Mutating a nanobody against a DUF6678 family protein from Dickeya

Target sequence: MNNTKWNEIRQVMVNMPSPPLWKTTALNGYESAPDGEWFYHFNEGGYSDIQYLDVLTNSPEQHAVIGKILSAIHLPGVETPTGYRIFGYADSASSISYL

Starting nanobody (VHH): EVQLVESGGGLVQAGGSLGLSCSASGLISEILIMGWYRQAPGKQREFVARIFGNGYTSYADTVKGRFTISRDNAKNTVYLQMNSLKPEDTAVYYCSSLLFTGDYYWGQGTLVTVSS

Here is the predicted structure of the unmutated complex.
């Protein structure tokens, strides 16, 4: 996923009244702790090492709202039991799932 | 609820330019994203451009370098400047807004016809 799409996610979350928590898994397998800070922390160090981003929703209402928003900006990802997973890199070029 | 009214559509020759505007009213303080989509006859509606609350913009690849989205916050109006128009840009152009609630609102559309 290119930097423009990562920046779209960041801008959405920064401007929300009550944004969800997030965590990333890096290409080397490092997992961040859950974080609520999208302006500085999410942008820190760039986006190139992100294998995937987990957007963590904490209620059915937040889950529904976040799903609509992420679908609107057309991101490669899947719905998960705890929120949404956004792919930085695809496992297979022929098997890209979009929200 | 948000109401969106587009204007500026019309007939223009290939290579020409046209500016669209979209006036927003209602619950405008809840708007997260404003944007433009278009739908040609027999085709699905496609994304053209969007602008975020902080002024960040993004474009479909097919219009990059030719179209510019901008906003006047004082007038609650979003603009689409279309340059170097091609016949394949012929479509009904729809203004959209996405609210913090996840709700989407659409204008009635404005027809742009690009003649060769």
């Amino acid at each position: 996923m290119n930097n423009t799409k990562w920046n779209e996610i960041r801008q959405v979350m920064v401007n929300m009244p009550s944004p969800p928590l997030w965590k990333t898994t890096a290409l080397n397998g490092y997992e961040s702790a859950p974080d609520g800070e999208w302006f500085y922390h999410f942008n820190e160090g760039g986006y190139s090492d992100i294998q995937y981003l987990d957007v963590l929703t904490n209620s059915p209402e937040q889950h529904a709202v976040i799903g609509k928003i992420l679908s609107a900006i057309h991101l490669p990802g899947v719905e998960t039991p705890t929120g949404y997973r956004i792919f930085g890199y695809a496992d297979s070029a022929s098997s890209i799932s979009y929200l | 609820e948000v109401q969106l009214v587009e204007s500026g559509g019309g007939l223009v020759q290939a290579g020409g330019s046209l500016g669209l505007s979209c006036s927003a009213s209602g619950l405008i303080s809840e708007i997260l994203i404003m944007g433009w989509y278009r739908q040609a006859p027999g085709k699905q509606r496609e994304f053209v451009a969007r602008i975020f609350g902080n002024g960040y913009t993004s474009y479909a690849d097919t219009v990059k370098g030719r179209f510019t989205i901008s906003r006047d916050n004082a007038k609650n109006t979003v603009y689409l400047q279309m340059n170097s128009l091609k016949p394949e840009d012929t479509a009904v152009y729809y203004c959209s807004s996405l609210l913090f609630t996840g709700d989407y609102y659409w204008g009635q559309g404005t027809l742009v016809t690009v003649s060769s």

The site was mostly helical. One stretch of the target supplied Thr4, Lys5, Asn7, Glu8, Gln11, Val12, Val14 and Asn15, followed by Met16 and Pro17 in a loop, and another supplied Val65, Lys68, Ile69, Ala72 and Ile73. The nanobody's CDR2 faced mainly the first stretch and its CDR3 mainly the second, with Leu32 of CDR1 reaching both. Numbering is sequential along each chain, without an antibody scheme.

All structures and effects here are a structural model's predictions, plausible but unverified. Each step mutated the best design so far, called the template, and was compared with it.

The first step was L32V. The binder's Leu32 rested against Val12, Asn15 and Ile69 of the target. Computationally, the variant bound less favorably than the template. It had no reliable pose, so its contacts could not be read, but valine is one carbon shorter and may have failed to span the two stretches.

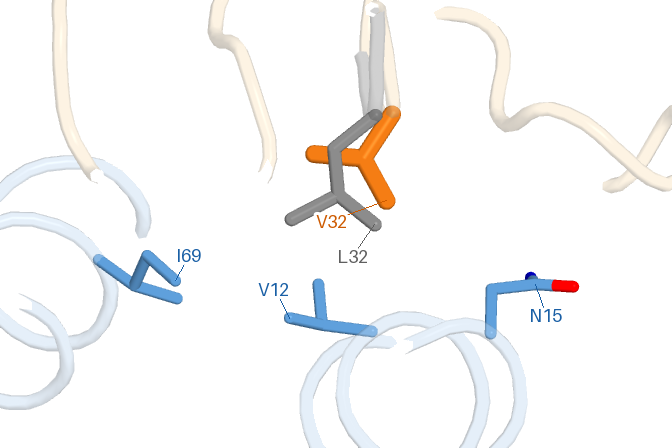
L32V near target Val12, Asn15 and Ile69, with the old side chain in gray, the new one in orange and target residues in blue. In every panel, a dashed line is a polar contact in that particular model; the description keeps to bonds found in a majority of the models.

Next came R50K/N54T in CDR2. Arg50 formed a salt bridge with the target's Glu8, leaned on Ile73 and lay near the like-charged Lys5, while Asn54 hydrogen-bonded to Gln11. With both mutations, predicted affinity held, and the template stayed. Lys50 kept the salt bridge but lost Ile73. Thr54 kept the hydrogen bond and also packed against Gln11, and the binder's Ile33 settled against Val12. Preserving both polar interactions probably explained the tie.

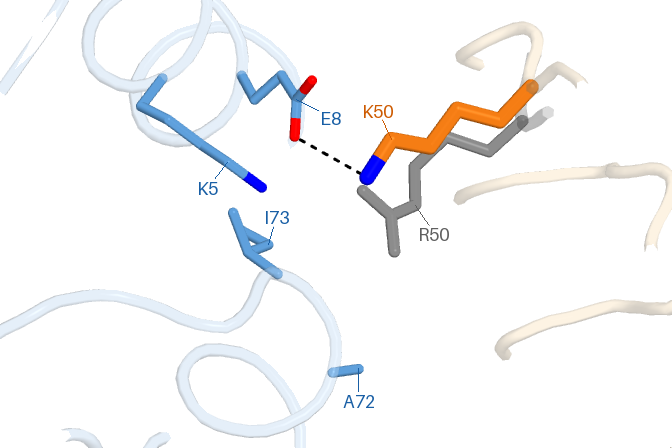
R50K with target Lys5, Glu8, Ala72 and Ile73.

Step three was I33S/S58L. Ile33 only grazed the target's Val12 and Ile73, and Ser58 hydrogen-bonded to Glu8. For this variant, the modelled affinity declined. No dependable pose emerged. The pair removed both a hydrophobic side chain and a hydrogen-bonding hydroxyl, and their effects could not be separated.

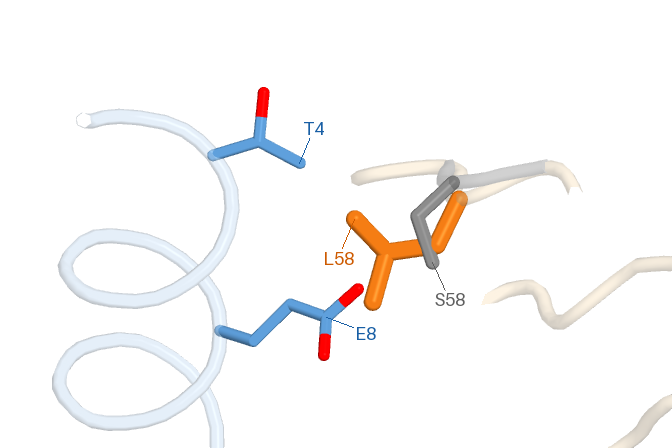
S58L with target Thr4 and Glu8, the variant overlaid on the earlier design's pose.

Y56S changed a CDR2 tyrosine that lay against the target's Asn7 and Gln11. In the calculation, this binder compared very unfavorably with the template. It could not be placed with confidence. Serine keeps a hydroxyl but has no ring, which suggested that the broad aromatic surface was what mattered here.

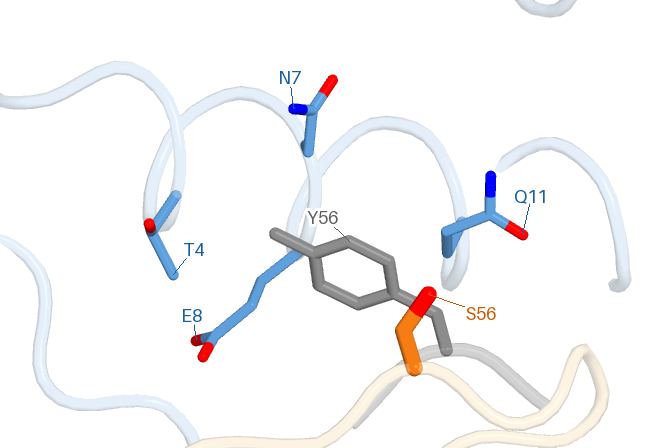
Y56S with target Thr4, Asn7, Glu8 and Gln11.

S58I/F100M paired a mutation at the serine bonded to target Glu8 with one at the CDR3 phenylalanine touching Pro17. As a result, expected affinity was about unchanged, and the template was retained. Ile58 traded the hydrogen bond for packing against Glu8, and Met100 still reached Pro17. Arg50 also packed against Glu8, and Asn54 gained a backbone hydrogen bond with Asn15. The Ser58 hydrogen bond thus seemed dispensable, at least in this combination.

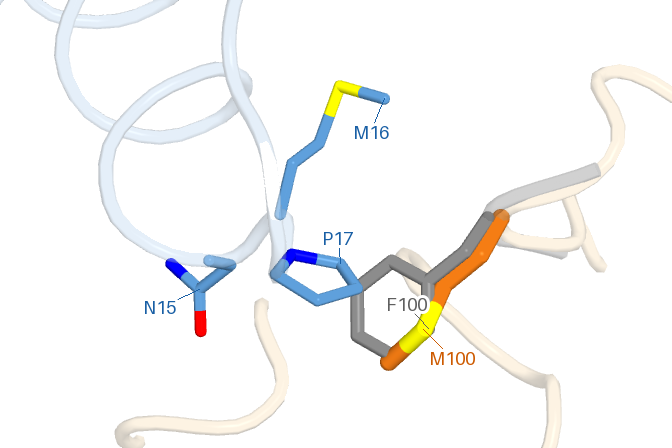
F100M with target Asn15, Met16 and Pro17.

Y56W returned to the tyrosine on the target's Asn7 and Gln11. For this variant, the predicted affinity improved, and it became the template. Trp56 covered Glu8 as well as both earlier partners. Nearby, Arg50 packed against Glu8, and Asn54 added packing and a backbone hydrogen bond with Asn15. Polar side chains on a helix still offer methylene groups and flat amide faces, and the larger indole probably covered more of them. That fitted the order of serine, tyrosine and tryptophan at this position.

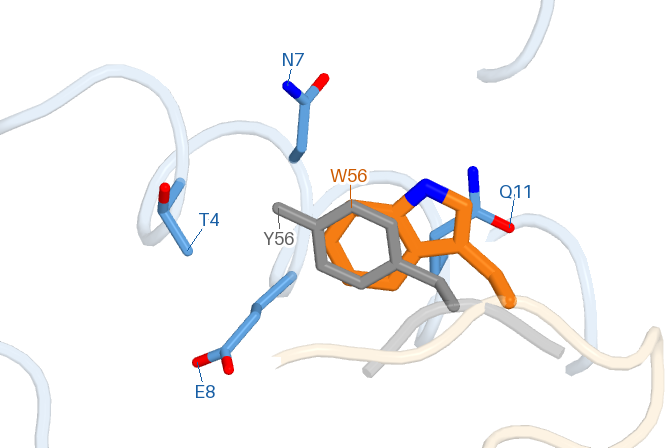
Y56W with target Thr4, Asn7, Glu8 and Gln11.

Step seven, T101N/Y104L, was in CDR3. Thr101 brushed the target's Val65 and Lys68, and Tyr104 sat against Ala72. Computationally, the double mutant bound more favorably than the template, and both mutations were carried forward. Asn101 made the same faint contacts as threonine, while Leu104 had no consistent contact with the target. The contacts did not explain the gain, and neither mutation could be credited alone.

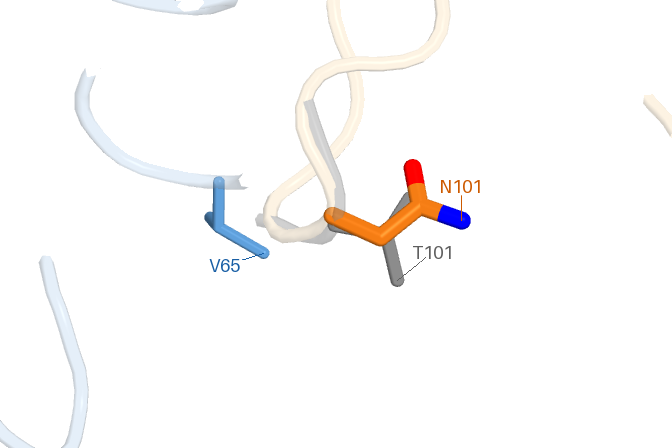
T101N with target Val65.

R50M/W56Y followed. Arg50 had its salt bridge to target Glu8 and packed against Glu8 and Ile73, and Trp56 lay across Asn7, Glu8 and Gln11. With these mutations, computed affinity decreased. Met50 touched Glu8 without a charge to pair with it, and Tyr56 reached only Gln11. The binder's Phe52 also lost Glu8 and picked up Asn15. The missing salt bridge may have contributed, but undoing Y56W could have accounted for the decline by itself.

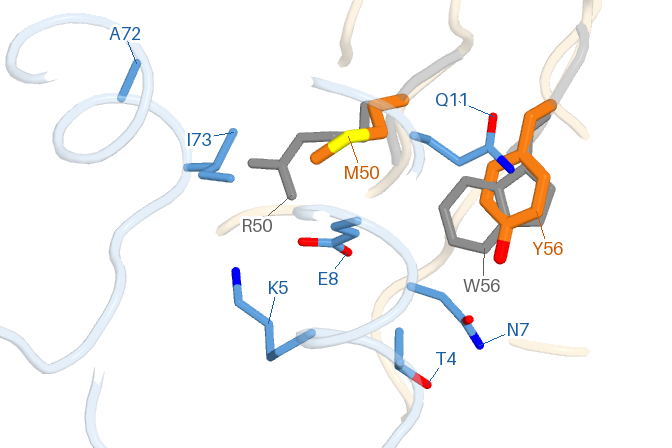
R50M/W56Y with target Thr4, Lys5, Asn7, Glu8, Gln11, Ala72 and Ile73.

Then came G53M/F100L. Gly53 in CDR2 made only glancing contact with the target's Asn15, and Phe100 rested on Pro17. For this pair, the modelled affinity improved, giving a new template. Met53 packed against Asn15, while Leu100 lightly touched Asn15, Met16, Pro17, Val65 and Ile69. Leu32 also firmed up against Val12. Methionine may have filled space that glycine left empty, and leucine may have fitted the junction of loop and helix better, though this step could not divide the credit.

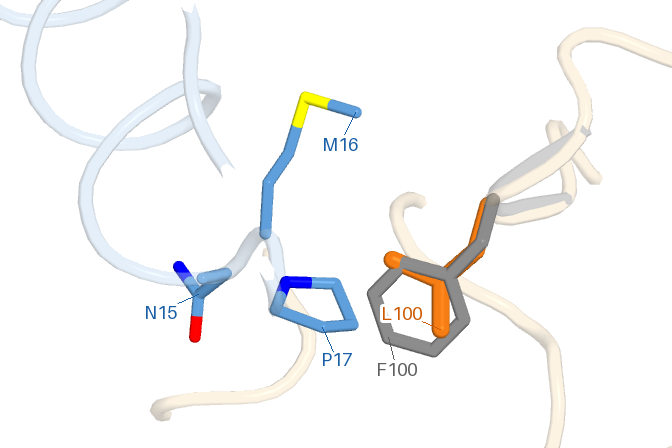
F100L with target Asn15, Met16 and Pro17.

Step ten was L32T, at the leucine spanning target Val12, Asn15 and Ile69. The variant was predicted to bind far less favorably than the template. Thr32 only skimmed Val12 and Asn15 and no longer reached Ile69, and Asn54 lost its packing on Asn15. As with valine, a short, beta-branched side chain seemed unable to fill the spot, and a hydroxyl was probably a poor match for its hydrophobic neighbors.

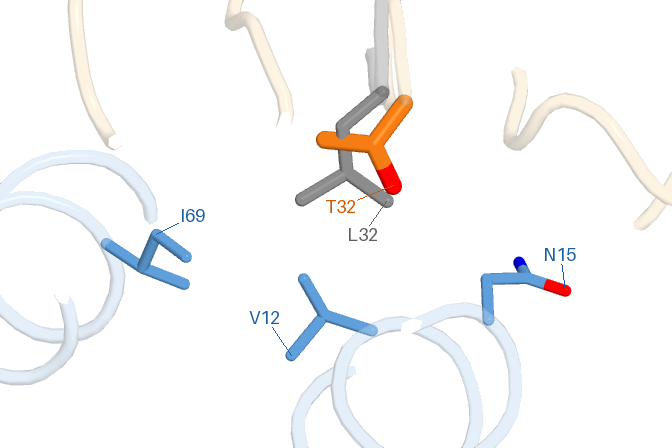
L32T with target Val12, Asn15 and Ile69.

L32Y/N101G replaced that same leucine along with Asn101, which just reached the target's Val65 and Lys68. As a result, predicted affinity decreased sharply. The model found no trustworthy pose. Tyrosine may have been too bulky for the space between Val12 and Ile69, though glycine could also have loosened CDR3.

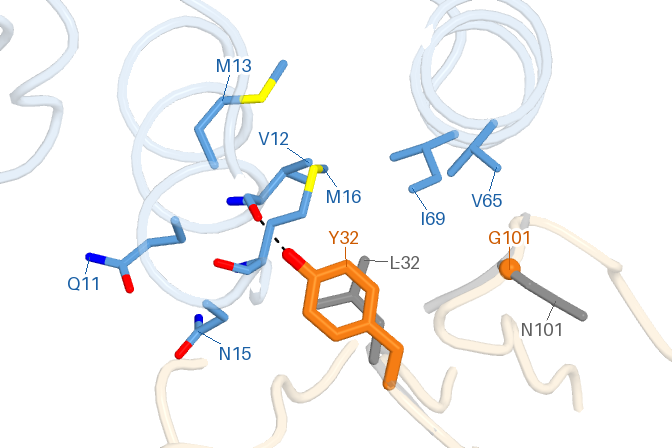
L32Y/N101G with target Gln11, Val12, Met13, Asn15, Met16, Val65 and Ile69.

L100F put phenylalanine back in place of the leucine lightly touching target Asn15, Met16, Pro17, Val65 and Ile69. For this variant, the computed affinity declined. Phe100 packed against Asn15 alone. Since Met53 was still present, this isolated a preference for leucine over phenylalanine in this template, perhaps because the rigid ring fitted the uneven surface less well.

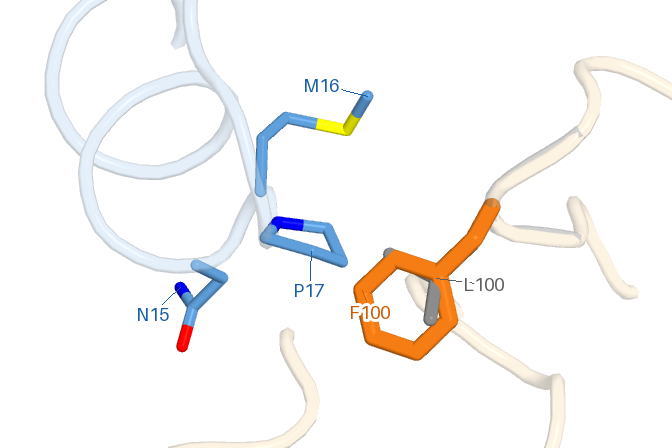
L100F with target Asn15, Met16 and Pro17.

Step thirteen was L32I/G102R. Leu32 bridged the target's Val12, Asn15 and Ile69, and Gly102 sat at the edge of Val65, Lys68 and Ile69. Computationally, this binder fared far worse than the template. Its pose was too uncertain to interpret. Isoleucine matches leucine in size but branches closer to the backbone, while arginine brought bulk and positive charge near Lys68. Either could have been responsible.

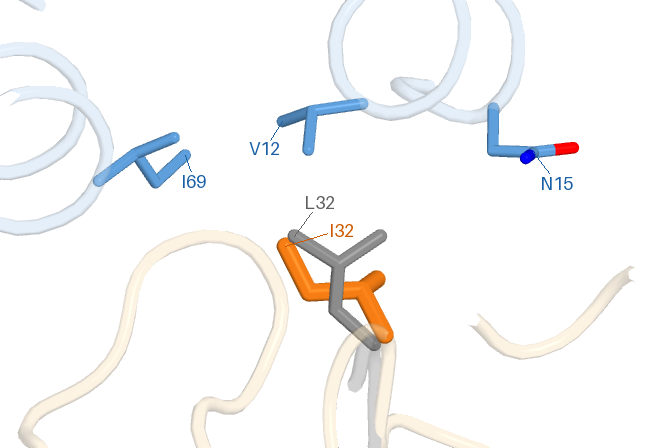
L32I with target Val12, Asn15 and Ile69.

R50D reversed the charge of the arginine that paired with target Glu8, touched Ile73 and lay near Lys5. With this mutation, expected affinity decreased. Asp50 placed a negative charge near Glu8, with neither the salt bridge nor the Ile73 contact, and Ser58 stopped packing against Glu8. Together with the lysine and methionine variants, this suggested that pairing with Glu8 mattered more than avoiding repulsion from Lys5.

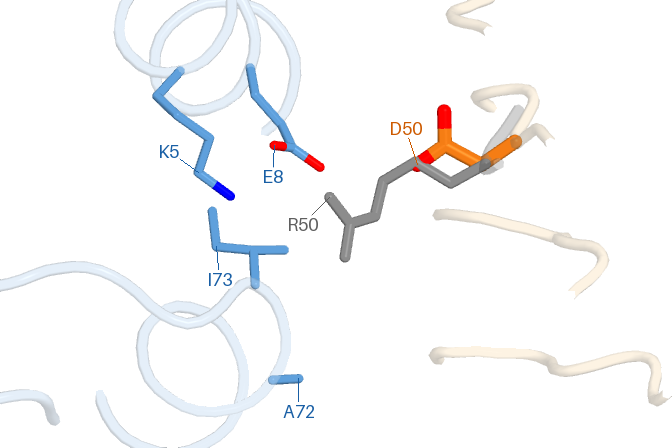
R50D with target Lys5, Glu8, Ala72 and Ile73.

L32Y/N54Q altered the leucine on target Val12, Asn15 and Ile69 and the asparagine that hydrogen-bonded to Gln11 and packed against Asn15. For this variant, the predicted affinity declined steeply. No credible pose was obtained. Tyr32 was common to this variant and L32Y/N101G, making it the likelier cause, and the effect of glutamine remained unknown.

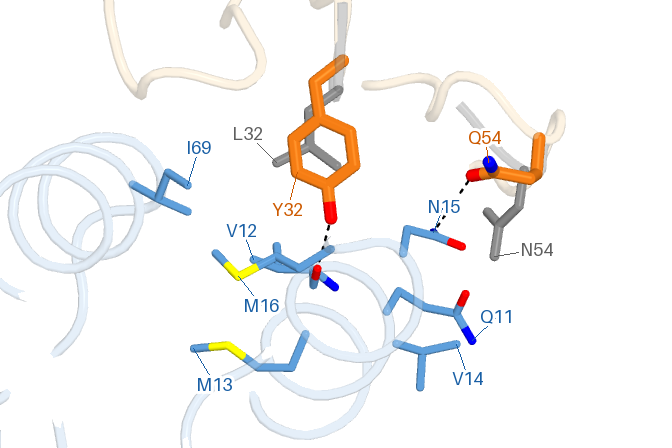
L32Y/N54Q with target Gln11, Val12, Met13, Val14, Asn15, Met16 and Ile69.

N54Y changed only that asparagine, with its contacts to the target's Gln11 and Asn15. In the model, the variant bound less favorably than the template. Tyr54 still packed against Asn15 but lost the hydrogen bond to Gln11. Threonine had kept that bond in a variant that held level, so a small polar side chain appeared to suit the position.

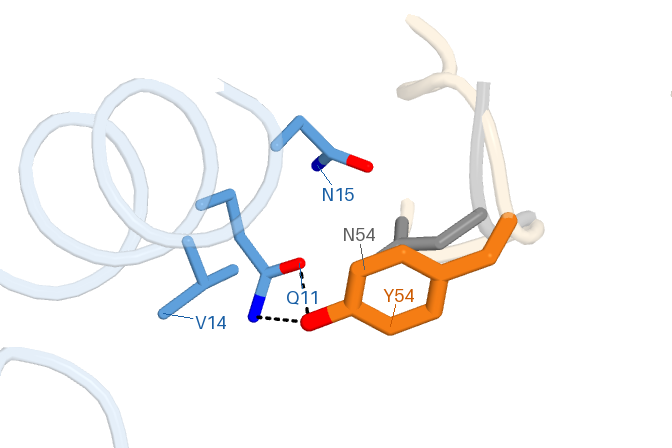
N54Y with target Gln11, Val14 and Asn15.

The best design overall was the template from step nine, carrying G53M/Y56W/F100L/T101N/Y104L. It was predicted to bind far better than the starting nanobody, with a confidently modelled interface.

Final sequence: EVQLVESGGGLVQAGGSLGLSCSASGLISEILIMGWYRQAPGKQREFVARIFMNGWTSYADTVKGRFTISRDNAKNTVYLQMNSLKPEDTAVYYCSSLLLNGDLYWGQGTLVTVSS

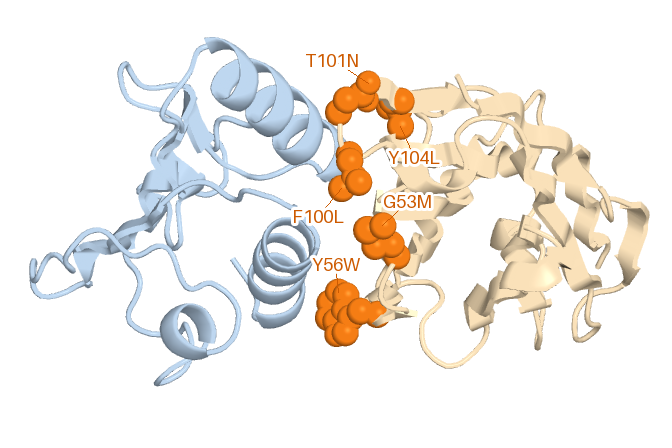
The final complex, with the target in pale blue, the binder in pale orange and side chains that differ from the start as orange spheres.

Taken together, the predictions favored leucine at binder position 32, fitted against the target's Val12, Asn15 and Ile69. Every variant that replaced it fared worse, although only valine and threonine were tested alone. Along the target's Asn7, Glu8 and Gln11, they favored a large aromatic at 56, ideally tryptophan, a positive charge at 50 for Glu8, and a small hydrogen-bonding residue at 54 for Gln11. At 100, leucine was preferred to phenylalanine. Met53, Asn101 and Leu104 belonged to favored pairs, without separate evidence for each.

The modelled interface also relied on three binder residues that were never mutated: Phe52 against Glu8, Gln11 and Val12, Leu98 against Ile69 and Ala72, and Asp103 in a salt bridge with Lys68. The predictions argued against short or polar residues and probably bulky rings at 32, an acid at 50, a large ring at 54 and a small side chain at 56.